Q: How can a binder grip a site where greasy helical patches lie among lysines, arginines and acidic residues? The target is a Fido domain-containing protein from unclassified Candidatus Naiadarchaeales.

Target: MKFGLKKGDVLEINRALGGNLRSESSLDFAFTAAAEKSDRRKLALLWRAILIDHPFDDANKRTVAAITRLYAQAKGLKIEPNRLAKEILNVSKNNIHDLKTVERRIKYATTGN

Starting minibinder: MIEEIIEEILKKYDASKSERTFAAIMALYDIRNYIEENDPDSIDYKEIKEKLEDDIEFYLRVAKVLKELDDDED

Co-folded model of the target and the binder:
Amino acid sequence: MKFGLKKGDVLEINRALGGNLRSESSLDFAFTAAAEKSDRRKLALLWRAILIDHPFDDANKRTVAAITRLYAQAKGLKIEPNRLAKEILNVSKNNIHDLKTVERRIKYATTGN
Amino acid sequence: MIEEIIEEILKKYDASKSERTFAAIMALYDIRNYIEENDPDSIDYKEIKEKLEDDIEFYLRVAKVLKELDDDED
């Protein structure tokens, strides 16, 4: 199954959640860097771009939670919601920008229990 | 029609307006994807309702934990 999320989809989700785009640069970089990469690497780039660089003025964490559930559904994965929320907070609060580390946290959050 | 099912499910929860909005929007996105990925003839109302119930519980739980562990609007 393919995780086909585009920049416009991320903006639409965030806007629906009450946020507004402040700056496009982190998202533009993330989608460019994600070209030809695995879906989990693409999601990790989006986690970093949104949780650390805060391209939106509101709902950055909820936007990441939403796109991660879309990823999990496309892959047939289950998410434990408390674990997902805690991993999002860990990446955000600790400014975790190492992509392999972010990928491991995504994997942990999308493995179910 | 889908929106009406979502609202009925949401009545069962004590959730803020922002939490309800989050869950409703994401449940709509998820059900659209589910329908597009499956043969419409193989999907029935019970499957749709169960999917929406699962989604709403999930998104409300995530929103609650984010609010409890963080003081921002996420």

A: It has to cover nonpolar surface while leaving charged groups with partners or water. This binder uses its second and third helices and its tail. All structures and outcomes here come from computation, not measurement. Each trial mutates the incumbent, the best design so far, and is compared with it.

Q: Does S18T make the association less stable?

A: No, predicted stability is about the same. In the binder's second helix, serine has no steady target contact, and threonine only grazes the target's R62. The starting design stays.

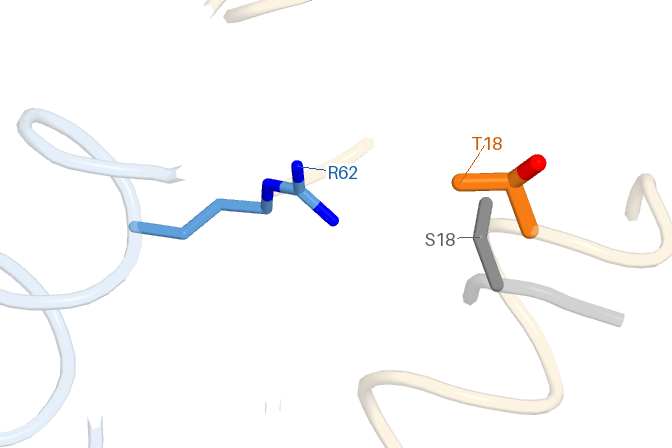
S18T beside the target's R62, with the old side chain gray, the new one orange and target residues blue. Each close-up shows one of several predicted models, with close polar atoms joined by dashes; the text follows the consensus of the predictions, so the two can differ.

Q: Should I prioritize L66F?

A: Yes, predicted binding rises sharply. This third-helix leucine lies against the target's K61, A85 and L89. Phenylalanine keeps those and reaches R62 and I88, probably filling more of a hollow lined by hydrophobic groups and the aliphatic stems of basic residues. L66F joins the incumbent.

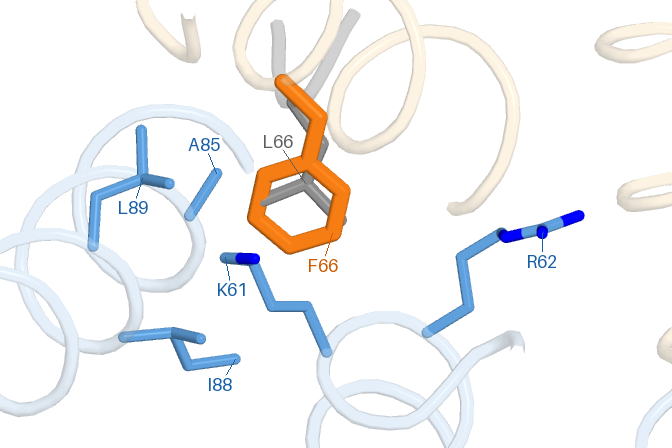
L66F with the target's K61, R62, A85, I88 and L89.

Q: What would you expect E73I to do to binding strength?

A: Probably strengthen it. The tail glutamate skims the target's D58, another acid, whereas isoleucine rests against the target's R62. Relief of repulsion and added packing may both help. E73I is carried forward.

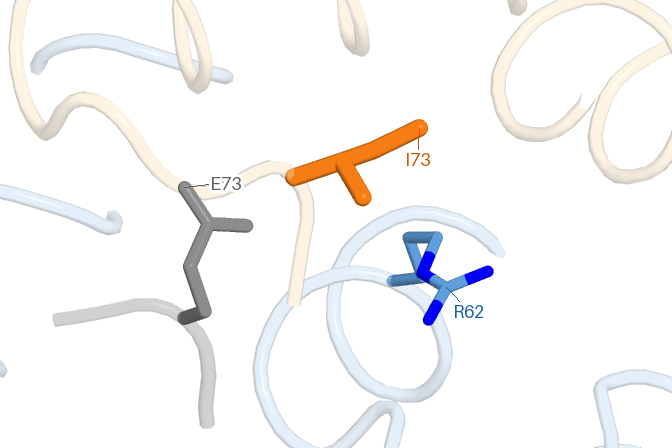
E73I near the target's R62, with the old binder laid onto the new pose.

Q: What's the verdict on D74S?

A: Unfavourable, with weaker predicted binding. Although close to the target's D58, the binder's last residue hydrogen-bonds to the target backbone from A59 to R62. Serine makes no steady contact, suggesting that aspartate anchors the tail. D74 stays.

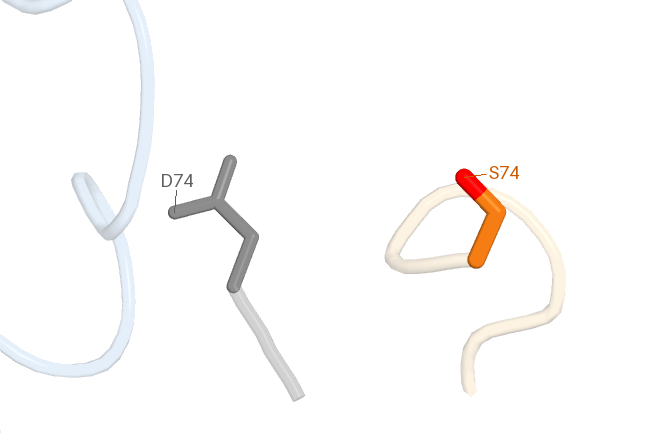
D74S, with the old binder laid onto the new pose and no target residue close enough to draw.

Q: Does F58D tend to improve or spoil binding?

A: It is predicted to spoil it badly. From the third helix, phenylalanine covers the target's R69, I79, P81 and L84. Aspartate only brushes R69, and the binder shifts. An opposite charge nearby seems a poor substitute for nonpolar coverage, and F58 stays.

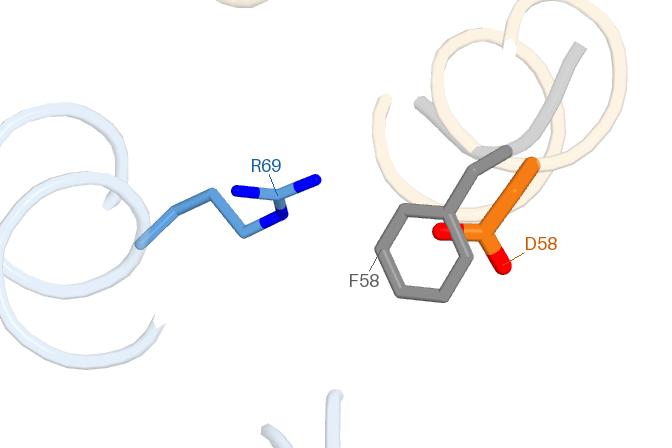
F58D near the target's R69, with the old binder laid onto the new pose.

Q: Suppose F58M were present. Would this be a poorer binder?

A: Yes, a far poorer one in the prediction. Methionine retains the target's R69, I79 and P81 but misses L84. Hydrophobicity alone appears insufficient, and the ring's breadth and rigidity may matter. The incumbent stands.

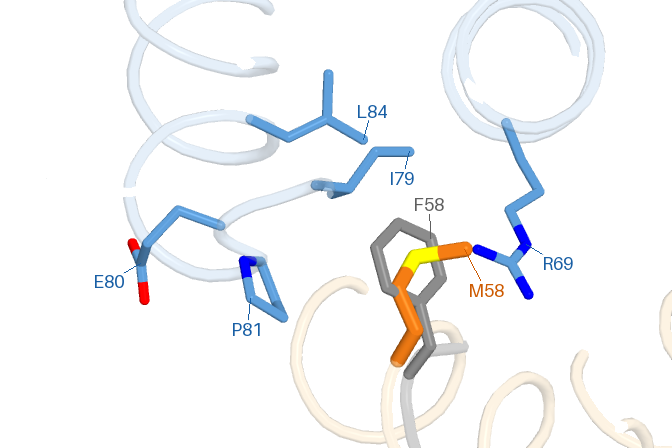
F58M with the target's R69, I79, E80, P81 and L84.

Q: Does D74R make the association less stable?

A: Yes, it is predicted to be less stable. Arginine might seem to suit the target's D58, but it finds no steady contact and loses the hydrogen bonds to the target backbone. As with serine, the binder's D70 also loses its salt bridge to the target's K93. D74 stays.

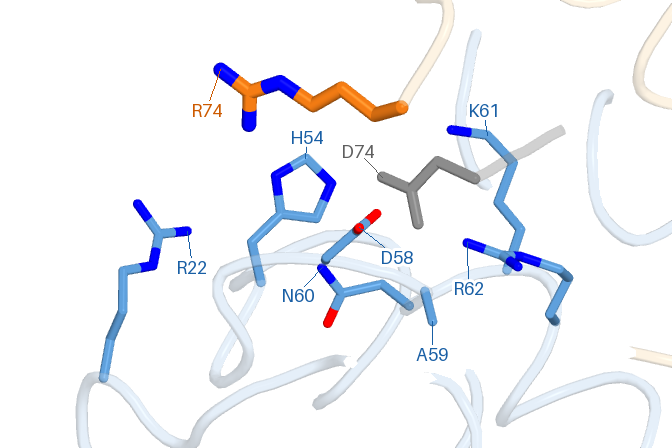
D74R with target residues including D58, A59, N60, K61 and R62.

Q: Should I prioritize M26S?

A: No particular reason; predicted binding is about unchanged. This second-helix methionine rests on the target's I13, L17 and A66, while serine just grazes the latter two. New polar contacts, from the binder's Y29 to the target's E12 and the binder's D30 to the target's R69, may compensate. M26 is retained.

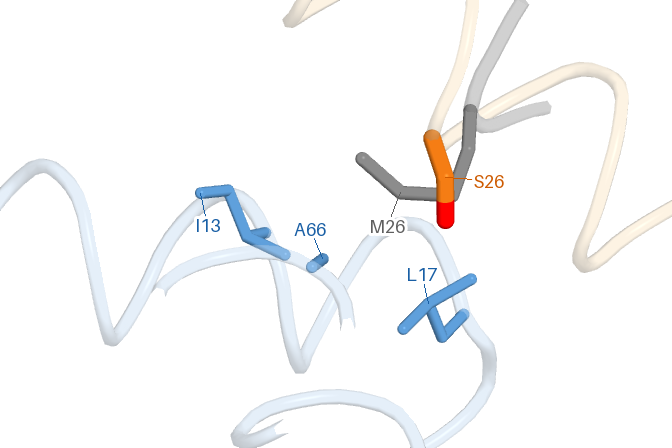
M26S with the target's I13, L17 and A66.

Q: What would you expect from Y29M together with D30Q?

A: Probably stronger binding. In the second helix, methionine sits against the target's E12 and I13, as tyrosine does. Aspartate only skims the target's R69, L70 and Q73, whereas the longer glutamine hydrogen-bonds to Q73. Neither mutation is tested alone, so the credit cannot be divided. Both join the incumbent.

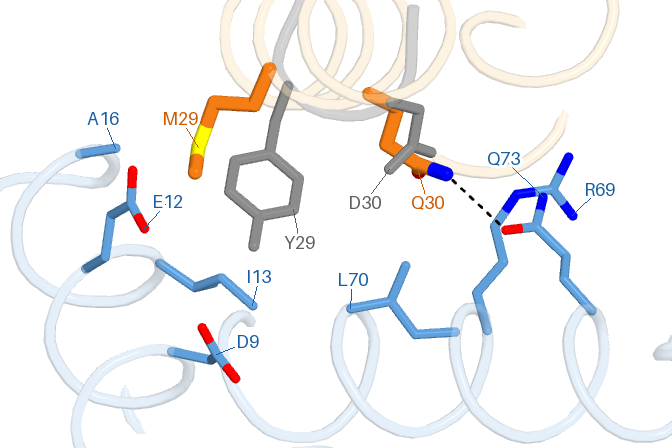
Y29M and D30Q with target residues including E12, I13, R69 and Q73.

Q: What's the verdict on Y59D?

A: Strongly unfavourable for predicted binding. This third-helix tyrosine lies against the target's A66 and R69. Aspartate forms a salt bridge with R69 but leaves A66, and the binder shifts. The ion pair apparently cannot repay the lost ring packing, and Y59 stays.

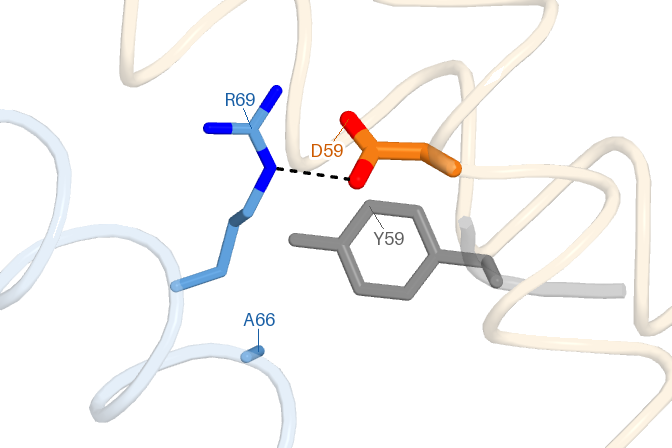
Y59D with the target's A66 and R69.

Q: Does F66E tend to improve or spoil binding?

A: It is expected to spoil it severely. Glutamate touches the target's K61 and pairs with R62, but abandons A85, I88 and L89. Stripping water from a carboxylate in this partly greasy hollow is probably costly too. F66 stays.

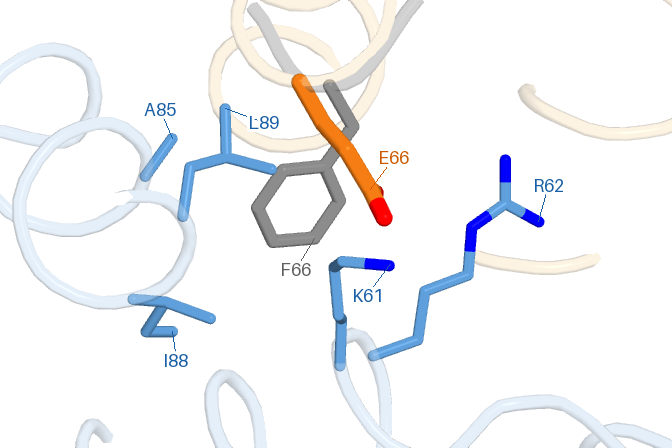
F66E with the target's K61, R62, A85, I88 and L89.

Q: Suppose F66Y were present. Would this be a poorer binder?

A: Yes, the prediction is a poorer one. The binder shifts, and the ring leaves the target's K61, I88 and L89 to lie against R62, A65, L84 and A85, with a hydrogen bond to P81's backbone. The original seat may have no room for a hydroxyl. The incumbent stands.

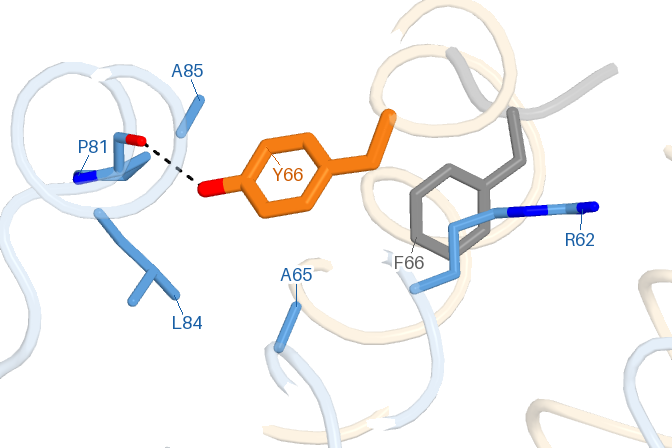
F66Y with the target's R62, A65, P81, L84 and A85, the old binder laid onto the new pose.

Q: Do R61Y and D74Q together make the association less stable?

A: Yes, predicted stability falls steeply. In the third helix, tyrosine keeps arginine's contact with the target's P81 but loses its salt bridge to E80. Glutamine loses the tail's hold on the target backbone. That echoes the other D74 replacements, though the blame cannot be apportioned. Neither is kept.

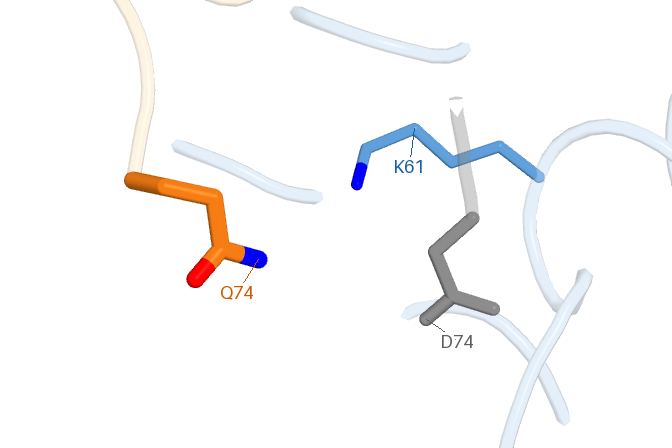
D74Q near the target's K61, with the old binder laid onto the new pose.

Q: Should I prioritize V62S with F66H?

A: No, predicted binding falls a long way. Valine's contact with the target's P81 and phenylalanine's hollow both lose their hydrophobic occupants to more polar ones. The binder cannot be placed reliably, so the new contacts and each mutation's share are unknown. Neither is kept.

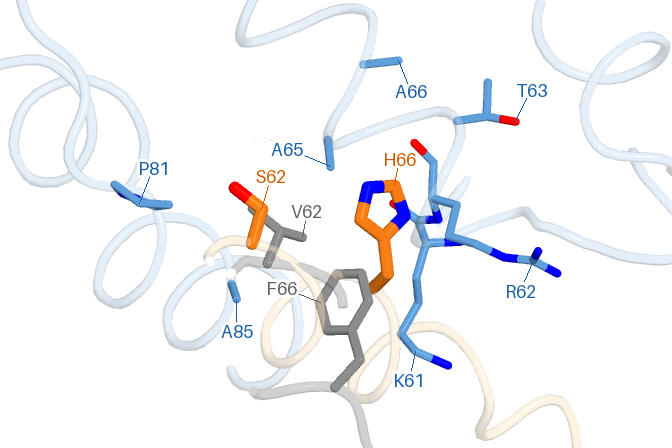
F66H and V62S laid onto the earlier design's pose, with target residues including K61, R62, P81 and A85.

Q: What would you expect from Q30K together with V65F?

A: Probably much weaker binding. The incumbent's Q30 hydrogen-bonds to the target's Q73, and its third-helix V65 fits against the target's N82 and A85. Lysine might be repelled by the target's R69, or phenylalanine might be too bulky, but the pose is too uncertain to tell. The incumbent stands.

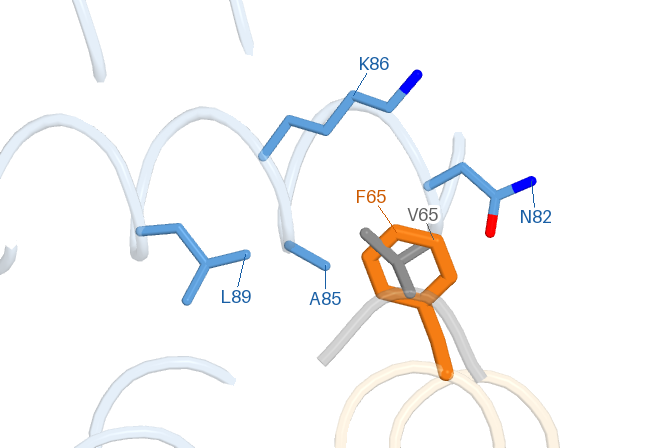
V65F with the target's N82, A85, K86 and L89.

Q: What's the verdict on F66L?

A: Unfavourable, with far weaker predicted binding. The restored leucine touches the target's K61, A85 and L89 but falls short of R62 and I88. This suggests that the ring's reach still matters alongside the later mutations. F66 stays.

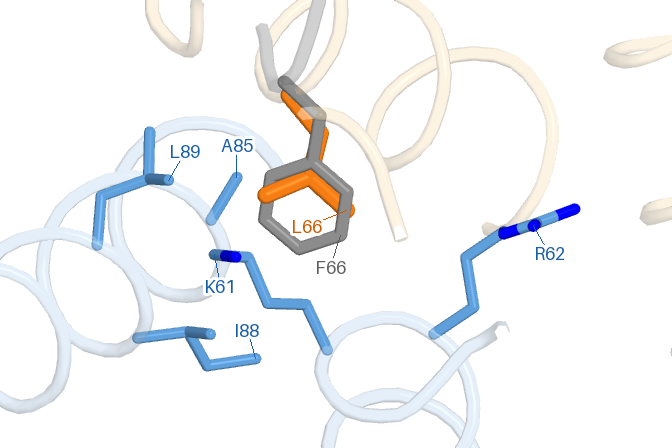
F66L with the target's K61, R62, A85, I88 and L89.

Q: Does F22W tend to improve or spoil binding?

A: It is predicted to spoil it greatly. Both rings reach from the second helix to the target's L17 and R62, so those contacts do not explain the drop. Tryptophan may disturb its surroundings, since the binder's I25 loses the target's L17 and its I73 loses a backbone hydrogen bond to the target's R62. F22 stays.

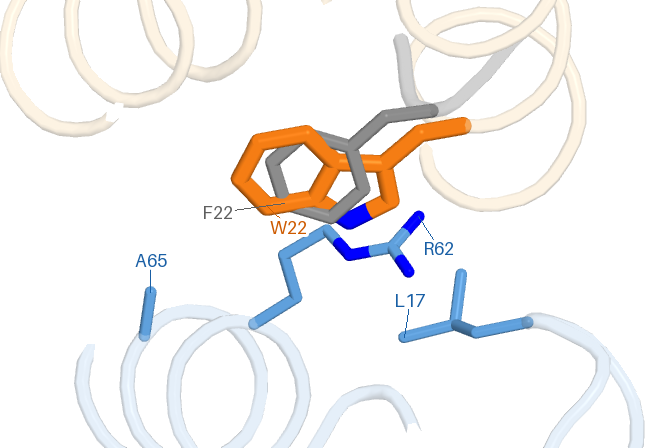
F22W with the target's L17, R62 and A65.

Q: Which design is best overall?

A: The one carrying Y29M, D30Q, L66F and E73I. It has a confidently modelled interface and is predicted to bind far better than the start.

Final binder: MIEEIIEEILKKYDASKSERTFAAIMALMQIRNYIEENDPDSIDYKEIKEKLEDDIEFYLRVAKVFKELDDDID

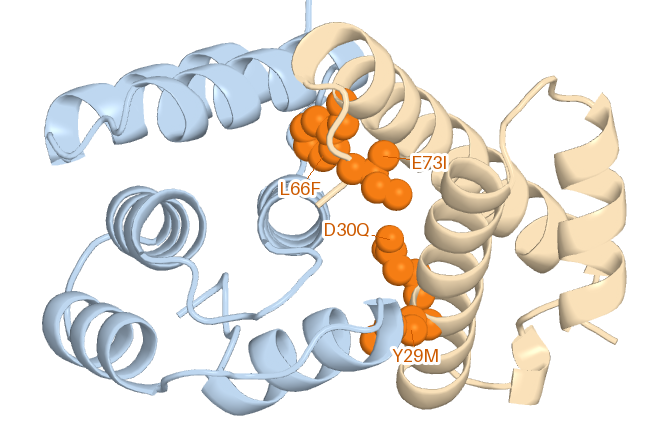
The final complex, with the target pale blue, the binder pale orange and side chains that differ from the start as orange spheres.

Q: What does this target want from a binder?

A: The predictions favor well-fitted aromatic rings: the binder's F66 in the target hollow reaching R62 and I88, F58 across the target's I79, P81 and L84, Y59 against the target's A66 and R69, and F22 by the target's L17 and R62.

In the binder's tail, they favor isoleucine over glutamate at 73, and aspartate at 74 to engage the target backbone. The binder's M29 and Q30 are favored as a pair, while positions 18 and 26 tolerate the small polar residues tried.

They argue against trading ring packing for salt bridges, replacing the tail's final aspartate, or assuming that similar side chains are interchangeable. Methionine at binder position 58, leucine or tyrosine at 66 and tryptophan at 22 all weaken predicted binding.